Researcher: The target is an HDOD domain-containing protein from Spirochaetota, and the binder is a 66-residue minibinder.
Target sequence: MGSYARHIHNLQVNPSIAAKVLAMLEKQDFSFSALEEVIRPDPGLTAKILRIANSALYARQNKVAKLQTAITMLGVNTIKNLVILVTGSSLFKSNWDSPFYAVFWRHSLASAFLSKSLAARTRNPAIAEEAFVAGLLHNIGQVALFLDGPDRYEGILARAIREGRRIGSLEREAYGTDHKEIGNEVLSSWNFPEVYPDVAREHGNDNITSNHKVVVVLCSVADFIASNWFIHAEAPKPFSLLAPSLEYLGMDEAALEAWQTEYRAVLEKDPLYLECQNLIKG
Starting binder sequence: MPLTREEARALKRKAFRGEITDADVERLLDGYDTTQDESLQDLIYFILFFAKNNGFRNDRLERFFR

This is the structural model for those sequences.
């Protein structure tokens, strides 16, 4: 655990239920009954899931008291995404009242949806759920660094944006490590499936050593797009920088550009996406 | 009067709540220009970046990010 123990301790969450839930949701034929048994020790999770589901079912409809009823009303895929988002958001243990969490969550939420949709778009539907979870969790190391010194970390973010520098170099100057290394260590120490620590460590890298390369590349492209949407909105980075990733995925640059424009419009109307934008408050 | 770190933190919270005003943004921009504290300058930049990216419109703020 070495020099990272304090950063992990700063998160101050019990990850065991979340790790089990997220591992279950990767499976094609998981059971919602089994899911309810896993989350039963934390009744707040079930209550939050149902609260968001009821908001997404439109305020004028009868309230849903059971998870199975919500599945009937919204569909299995929608409820699976919601469970992942609520469960995953609990791992960030936000100190609301900070713009960091709003920026972080908006990017992470978009990355999750982008990664999953891109998996389907690139004919990788079997890993769509892994891509969704990986996209959500890929920057968890930023939360650990932020909690160590909120003003300091926000300053590092500001400098990275202002100077056009990679945030990892600034993190290494300040902490002797970066959010990718910390994210890998956090998720590994929590016994998350190997794909999630791997994506945390390698997203955006030119050289990918993970056995889960497809998921790493999907999340790297999603991360790039989400950054263009929310960080580089005034001067989006050219998709030509993704050429090796797109070649690997079998997708050309023009197709990516057209798809992400259309998908953004679809996502901005998605009731789950809209309701979940406020799941984590700073 | 120089912008203090405590004042900047209060403006940061105000920005997060969506309550930031033109006067607040002008105060931050003036503080950015005049402070010699690099870490305070970074904090001010982050607040301004957040306000702009959440749709706050101000002519001077637009020029700042041009």
């Amino acid at each position: 655990m070495g020099s990272y123990a304090r950063h992990i301790h700063n998160l101050q969450v019990n990850p065991s239920i979340a790790a089990k839930v997220l591992a279950m949701l990767e499976k094609q034929d998981f059971s919602f009954s089994a899911l309810e048994e896993v989350i039963r020790p934390d009744p707040g999770l079930t209550a939050k899931i149902l609260r968001i589901a009821n908001s997404a079912l439109y305020a004028r409809q009868n309230k849903v008291a059971k998870l199975q009823t919500a599945i009937t009303m919204l569909g299995v895929n929608t409820i699976k995404n919601l469970v992942i988002l609520v469960t995953g958001s609990s791992l960030f243990k936000s100190n609301w009242d900070s713009p960091f969490y709003a920026v972080f969550w908006r990017h992470s939420l978009a990355s999750a949806f982008l990664s999953k949709s891109l998996a389907a778009r690139t004919r990788n539907p079997a890993i769509a759920e892994e891509a969704f979870v990986a996209g959500l969790l890929h920057n968890i190391g930023q939360v650990a660094l932020f909690l160590d010194g909120p003003d300091r970390y926000e300053g590092i973010l500001a400098r990275a944006i202002r100077e056009g520098r990679r945030i990892g170099s600034l993190e290494r100057e300040a902490y002797g490590t970066d959010h990718k290394e910390i994210g890998n260590e956090v998720l590994s120490s929590w016994n998350f499936p190997e794909v999630y620590p791997d994506v945390a460590r390698e997203h955006g890298n030119d050289n990918i050593t993970s056995n889960h390369k497809v998921v790493v590349v999907l999340c790297s492209v999603a991360d790039f797009i989400a950054s263009n949407w929310f960080i580089h909105a005034e001067a989006p980075k050219p998709f030509s920088l993704l050429a090796p990733s797109l070649e690997y995925l079998g997708m050309d640059e023009a197709a990516l550009e057209a798809w992400q424009t259309e998908y953004r419009a679809v996502l901005e109307k998605d009731p789950l996406y809209l309701e979940c934008q406020n799941l984590i408050k700073g | 009067m120089p912008l203090t770190r405590e004042e900047a933190r209060a403006l940061k919270r105000k920005a997060f709540r969506g309550e930031i005003t033109d006067a607040d943004v002008e105060r931050l921009l003036d503080g950015y220009d005049t402070t010699q504290d690099e870490s305070l300058q970074d904090l001010i930049y982050f607040i301004l970046f957040f306000a702009k990216n959440n749709g706050f419109r101000n002519d001077r703020l637009e020029r700042f990010f041009r």
Everything said here about structure or binding is computed; none of it has been measured. The first step makes two swaps in the binder's helix 3: Y to L at position 45 and F to M at position 50. What do the old residues touch, and what happens?

Modeller: Y45 lies against A158, I161 and R162 of the target, while F50 sits against the target's P99 and A102. With both swaps in place, predicted affinity falls sharply. The model no longer settles on a trustworthy placement for the binder, so there are no new contacts to read. Two aromatic rings are lost at once, which may be the trouble, but this step can't say which loss matters more. The starting design stays the best design so far.

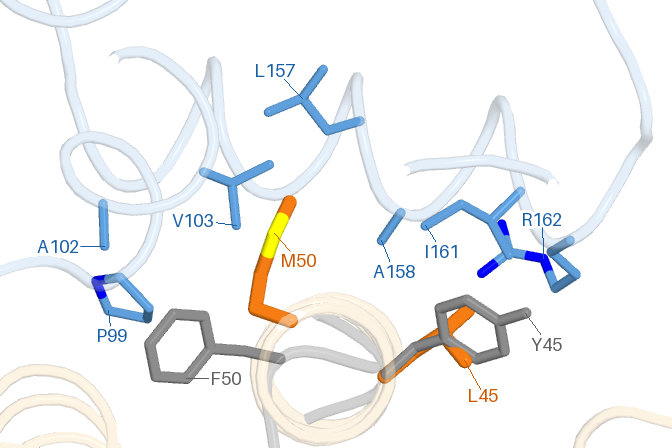
Y45L and F50M in close-up, with the old side chains gray, the new ones orange and target residues including P99, A102, I161 and R162 blue. Throughout, dashed lines are the polar contacts of just the one model drawn; the discussion ignores those that don't recur across predictions.

Researcher: Next is a single swap in helix 2, Y to F at position 32. What does that tyrosine do?

Modeller: Y32 makes a hydrogen bond to the target's R162. Predicted affinity stays about level when it becomes phenylalanine. F32 can't make that bond, since it has no hydroxyl, but it still rests against R162. The remaining contact probably makes up for the lost one. The swap isn't carried forward.

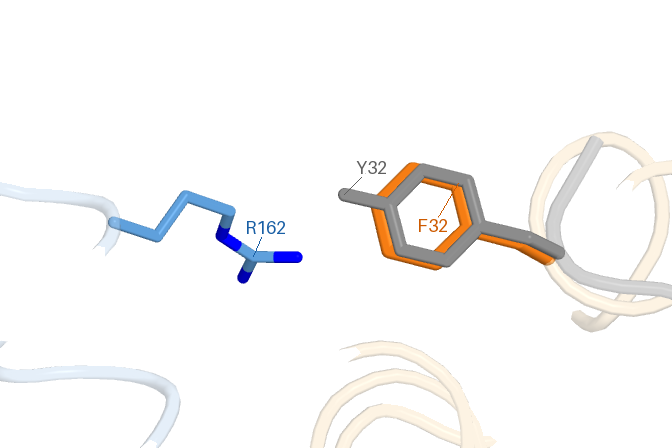
Y32F in close-up, with target residue R162.

Researcher: Now helix 1: R to K at position 13. Both side chains are positively charged. Does the arginine have a partner?

Modeller: Not a lasting one; R13 has no steady contact with the target. The swap leaves predicted affinity essentially unchanged. K13 only grazes the target's D97, and trading one positive charge for another beside so little contact would be expected to matter little. The starting design remains the one to build on.

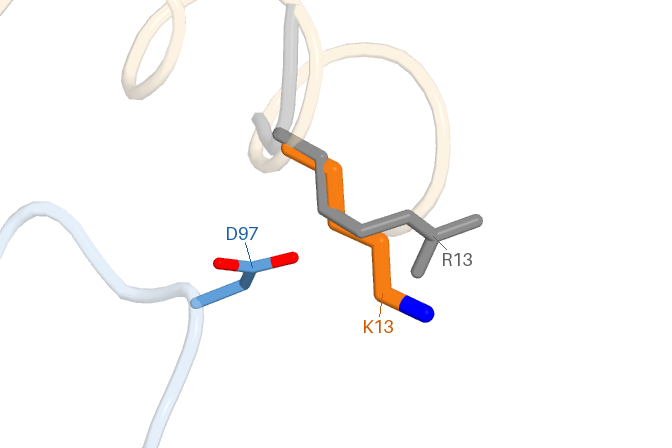
R13K in close-up, with target residue D97.

Researcher: And R to A at the same position, which removes the charge and most of the side chain?

Modeller: The arginine being removed is the same one, without a steady partner on the target. Once more there is no real change in predicted affinity. A13 touches nothing steadily either, so there seems to be little to lose here in this version of the binder. The swap is set aside.

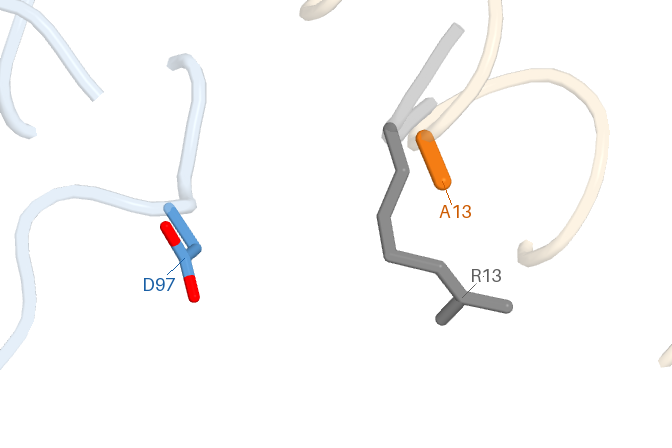
R13A in close-up, with target residue D97.

Researcher: Back to helix 3, with position 45 on its own this time: Y to H.

Modeller: Y45 covers the target's A158, I161 and R162, a mostly greasy patch with a positive charge at its edge. Predicted affinity drops steeply with histidine, and the model can't place the complex with confidence. Histidine is aromatic too, but it is smaller and more polar than tyrosine, so it likely covers this patch less well. Y45 stays.

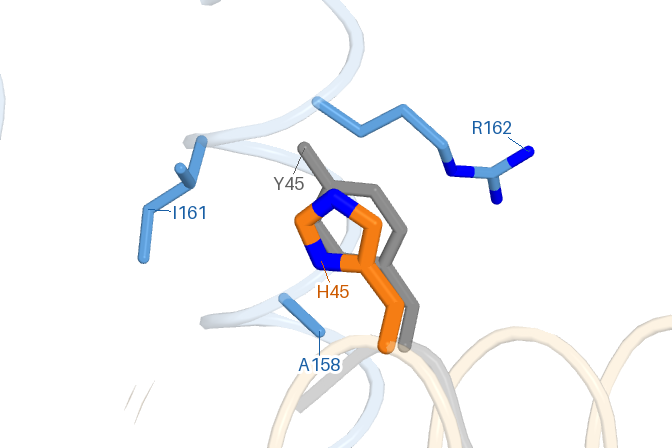
Y45H in close-up, with target residues A158, I161 and R162.

Researcher: What about its neighbor, F to H at position 46?

Modeller: F46 reaches more of the target than any other residue in the starting binder: P99, F100, E154, L157 and A158. The swap costs a great deal of predicted affinity, and again no reliable pose comes out. A more polar ring is probably a poor match for a pocket lined largely by greasy residues. F46 is kept.

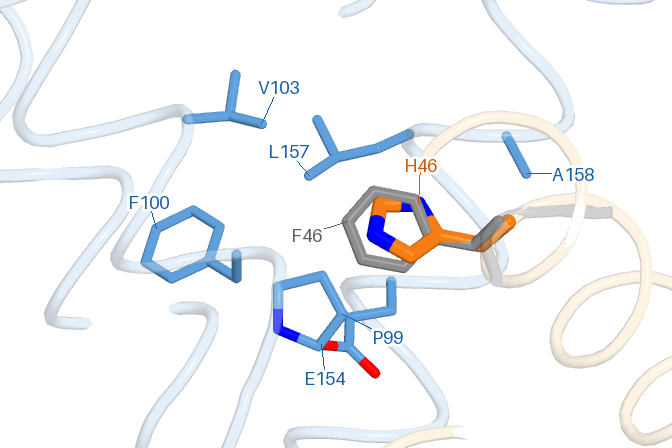
F46H in close-up, with target residues including P99, F100, L157 and A158.

Researcher: One more at position 13 in helix 1: R to S, small and polar.

Modeller: R13 still has no steady contact to give up. Predicted affinity barely moves. S13 comes no closer than a marginal touch on the target's D97. Lysine, alanine and serine have now all given much the same result, which suggests that this position carries little weight in the starting design. That design is still the best so far.

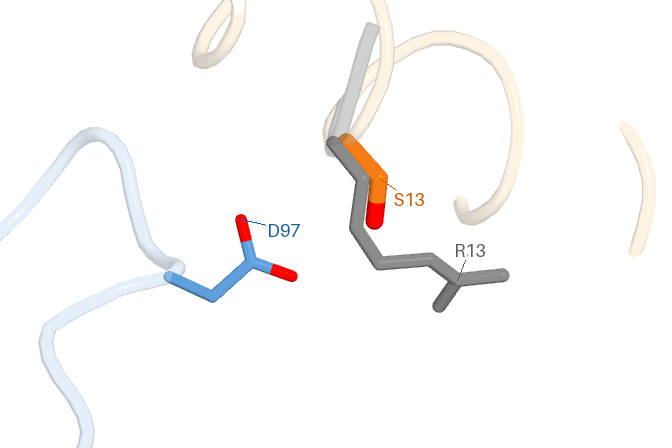
R13S in close-up, with target residue D97.

Researcher: Nearby in helix 1, F to A at position 16. What does the phenylalanine cover?

Modeller: F16 lies on the target's D97, S98 and P99, where a loop runs into a helix. Here predicted affinity rises. A16, though far smaller, still touches all three residues, and R13 now rests against D97. One possible reason is that less bulk at 16 lets the positive arginine approach the negative aspartate. The swap is carried forward, so the best design so far now has A16.

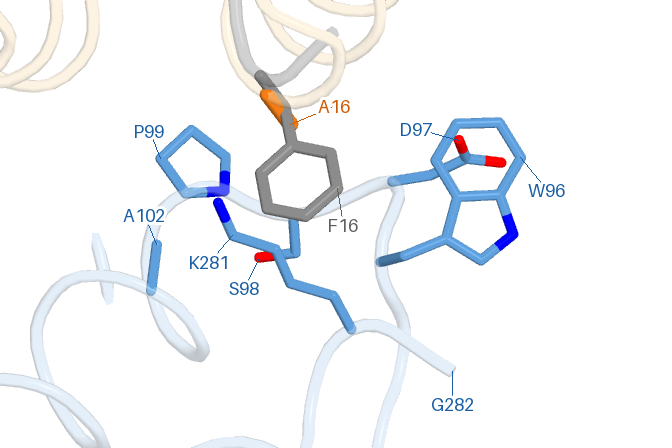
F16A in close-up, with target residues including D97, S98 and P99.

Researcher: On that new background, position 45 again: Y to W.

Modeller: Y45 still sits on the target's A158, I161 and R162. With tryptophan there, predicted affinity goes up. W45 meets the same three residues, so the contact list alone doesn't explain the gain. A likely reason is size: tryptophan offers a broader aromatic surface to the same patch. W45 joins A16 in the best design so far.

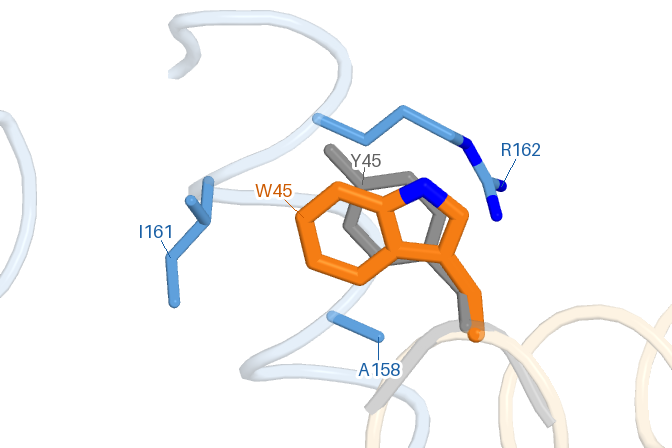
Y45W in close-up, with target residues A158, I161 and R162.

Researcher: Position 38, also in helix 3: E to K, which reverses the charge.

Modeller: In the starting design E38 forms a salt bridge with the target's R159, but in the current best it only brushes that residue. Predicted affinity is nearly the same after the swap. K38 has no steady contact, as might be expected of a positive side chain near a positive arginine. The binder's D42 still touches R159 but loses its salt bridge with it. So little contact was at stake that a flat result is plausible. E38 stays.

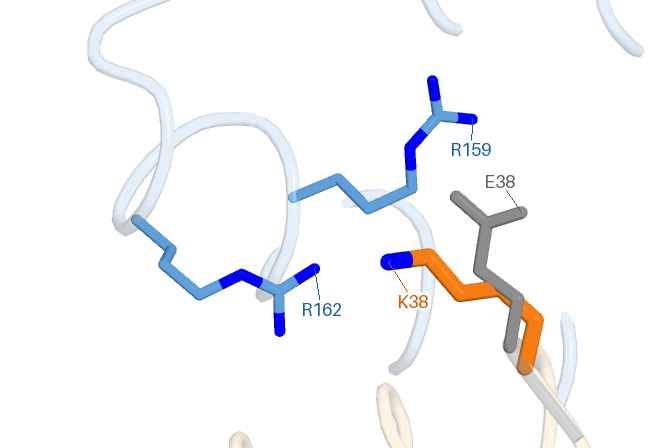
E38K in close-up, with target residues R159 and R162.

Researcher: K to A at position 12 in helix 1. How much does that lysine do?

Modeller: On paper, a lot: K12 forms salt bridges with the target's D151 and E154 and also rests on P99. Even so, predicted affinity shows no clear change. A12 keeps only the P99 contact. The binder's R9 picks up a salt bridge with E154, which may offset part of the loss, although D42 again trades its salt bridge with R159 for plain contact. The swap isn't adopted.

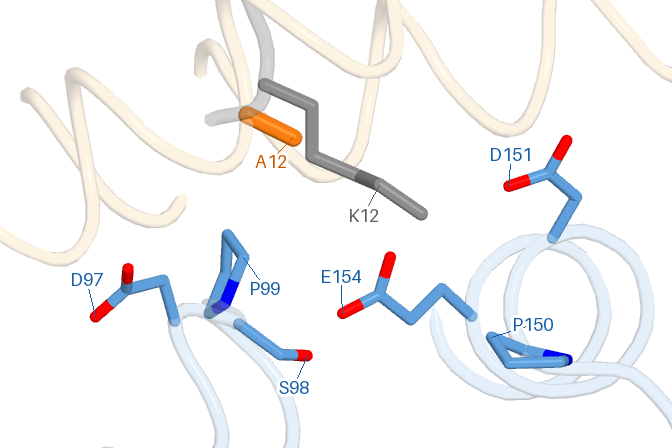
K12A in close-up, with target residues including P99, D151 and E154.

Researcher: Two swaps together in helix 3: F to Y at position 46 and F to W at position 49.

Modeller: F46 fills the pocket formed by the target's P99, F100, E154, L157 and A158, and F49 sits on I161 and I231. Predicted affinity climbs with the pair. Y46 keeps all its contacts except F100, while W49 keeps both isoleucines and adds V103. The larger ring at 49 may help by covering more greasy surface, but the swaps were never separated, so neither can take the credit. Both are carried forward.

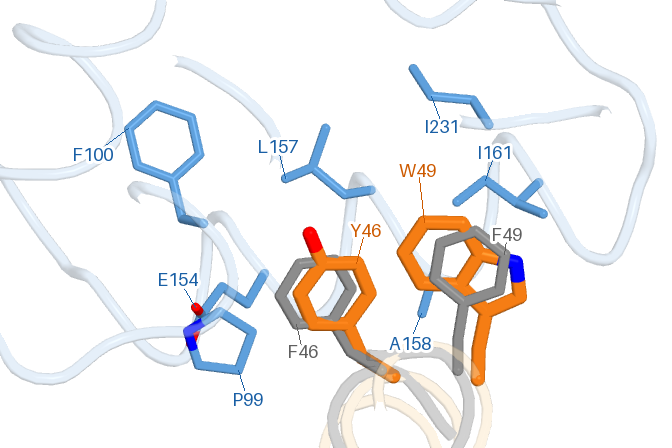
F46Y and F49W in close-up, with target residues including P99, E154, L157, I161 and I231.

Researcher: Position 50 alone now, F to I.

Modeller: F50 touches the target's P99, A102 and V103 in the current best. The swap brings a large fall in predicted affinity. I50 holds on to P99 only. Elsewhere, Y32 and Y46 gain hydrogen bonds to R162 and E154, but R9, R17 and D42 each lose a contact. Isoleucine is greasy too, so the likely shortfall is the size and flat face of the aromatic ring. F50 remains.

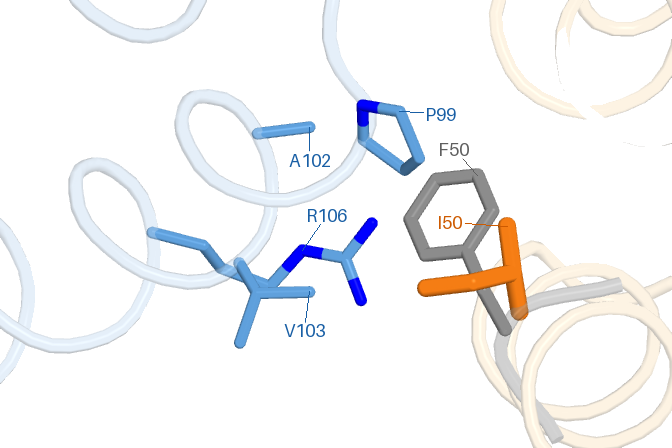
F50I in close-up, with target residues P99, A102, V103 and R106.

Researcher: L to I at position 43, still in helix 3?

Modeller: L43 rests against the target's D151. Predicted affinity holds steady, and I43 makes the same contact. The two side chains are equally greasy and nearly the same size, so a flat result is no surprise. L43 is retained.

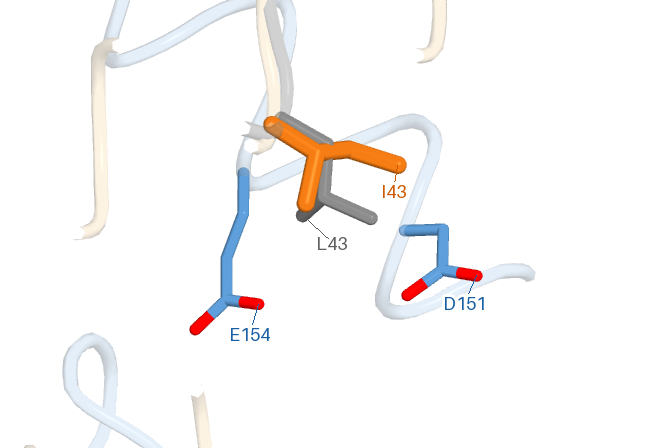
L43I in close-up, with target residues D151 and E154.

Researcher: And position 12 once more, K to L?

Modeller: K12 has the same partners as before: salt bridges to the target's D151 and E154, plus contact with P99. This time predicted affinity falls heavily. L12 keeps P99, R9 again gains a salt bridge with E154, and L43 lets go of D151. Lost charge can't be the whole story, because alanine lost it too without a clear penalty, though in an earlier background. Perhaps a bulky greasy side chain sits badly beside two acids, but the contacts don't settle it.

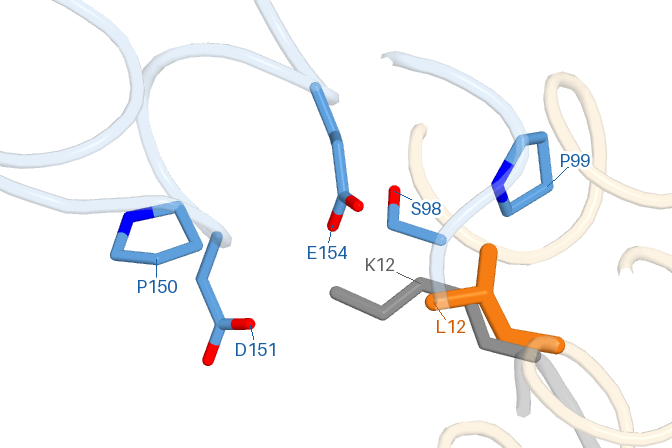
K12L in close-up, with target residues including P99, D151 and E154.

Researcher: Which design stands at the end, and how does it compare with the start?

Modeller: It is the one with F16A, Y45W, F46Y and F49W, and its predicted affinity is far higher than the starting design's. The model is confident of its interface.
Final binder sequence: MPLTREEARALKRKAARGEITDADVERLLDGYDTTQDESLQDLIWYILWFAKNNGFRNDRLERFFR

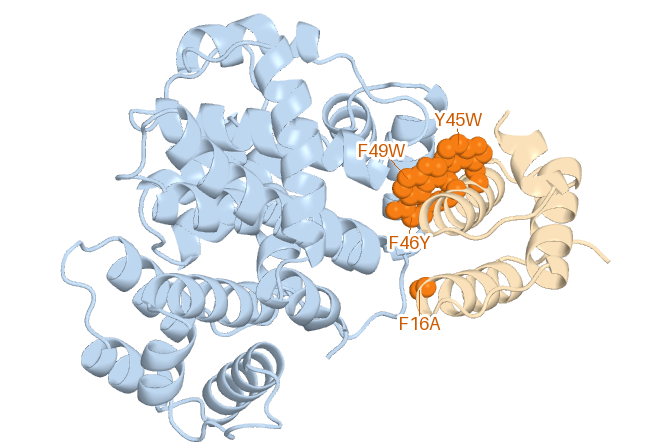
The whole final complex, with the target pale blue, the binder pale orange and the side chains that differ from the start shown as orange spheres.

Researcher: So what does this target want from a binder?

Modeller: Above all, the predictions favor a helix that presents large aromatic side chains to the target's greasy surface. Position 45 does best with tryptophan over A158, I161 and R162; tyrosine is next, and histidine is one to avoid. Position 46 wants phenylalanine or tyrosine against P99, L157 and A158, not histidine. Tryptophan at 49 looks good beside V103, I161 and I231, though it was only tried together with Y46. Position 50 needs its phenylalanine, since isoleucine does badly there.

Researcher: And around that core?

Modeller: Charge should complement the target. R9, K12 and R17 face its acids D97, D151 and E154, while D42 and K52 pair with R162 and E234. Of these, only K12 was tested: alanine is tolerated, leucine is not. N53 bonds to the backbone of F230 and N54 to R106, but neither was varied. Position 16 favors a small alanine over phenylalanine. Positions 32, 38 and 43 accept the single swaps tried, and 13 accepted three, though only before A16 brought R13 onto D97.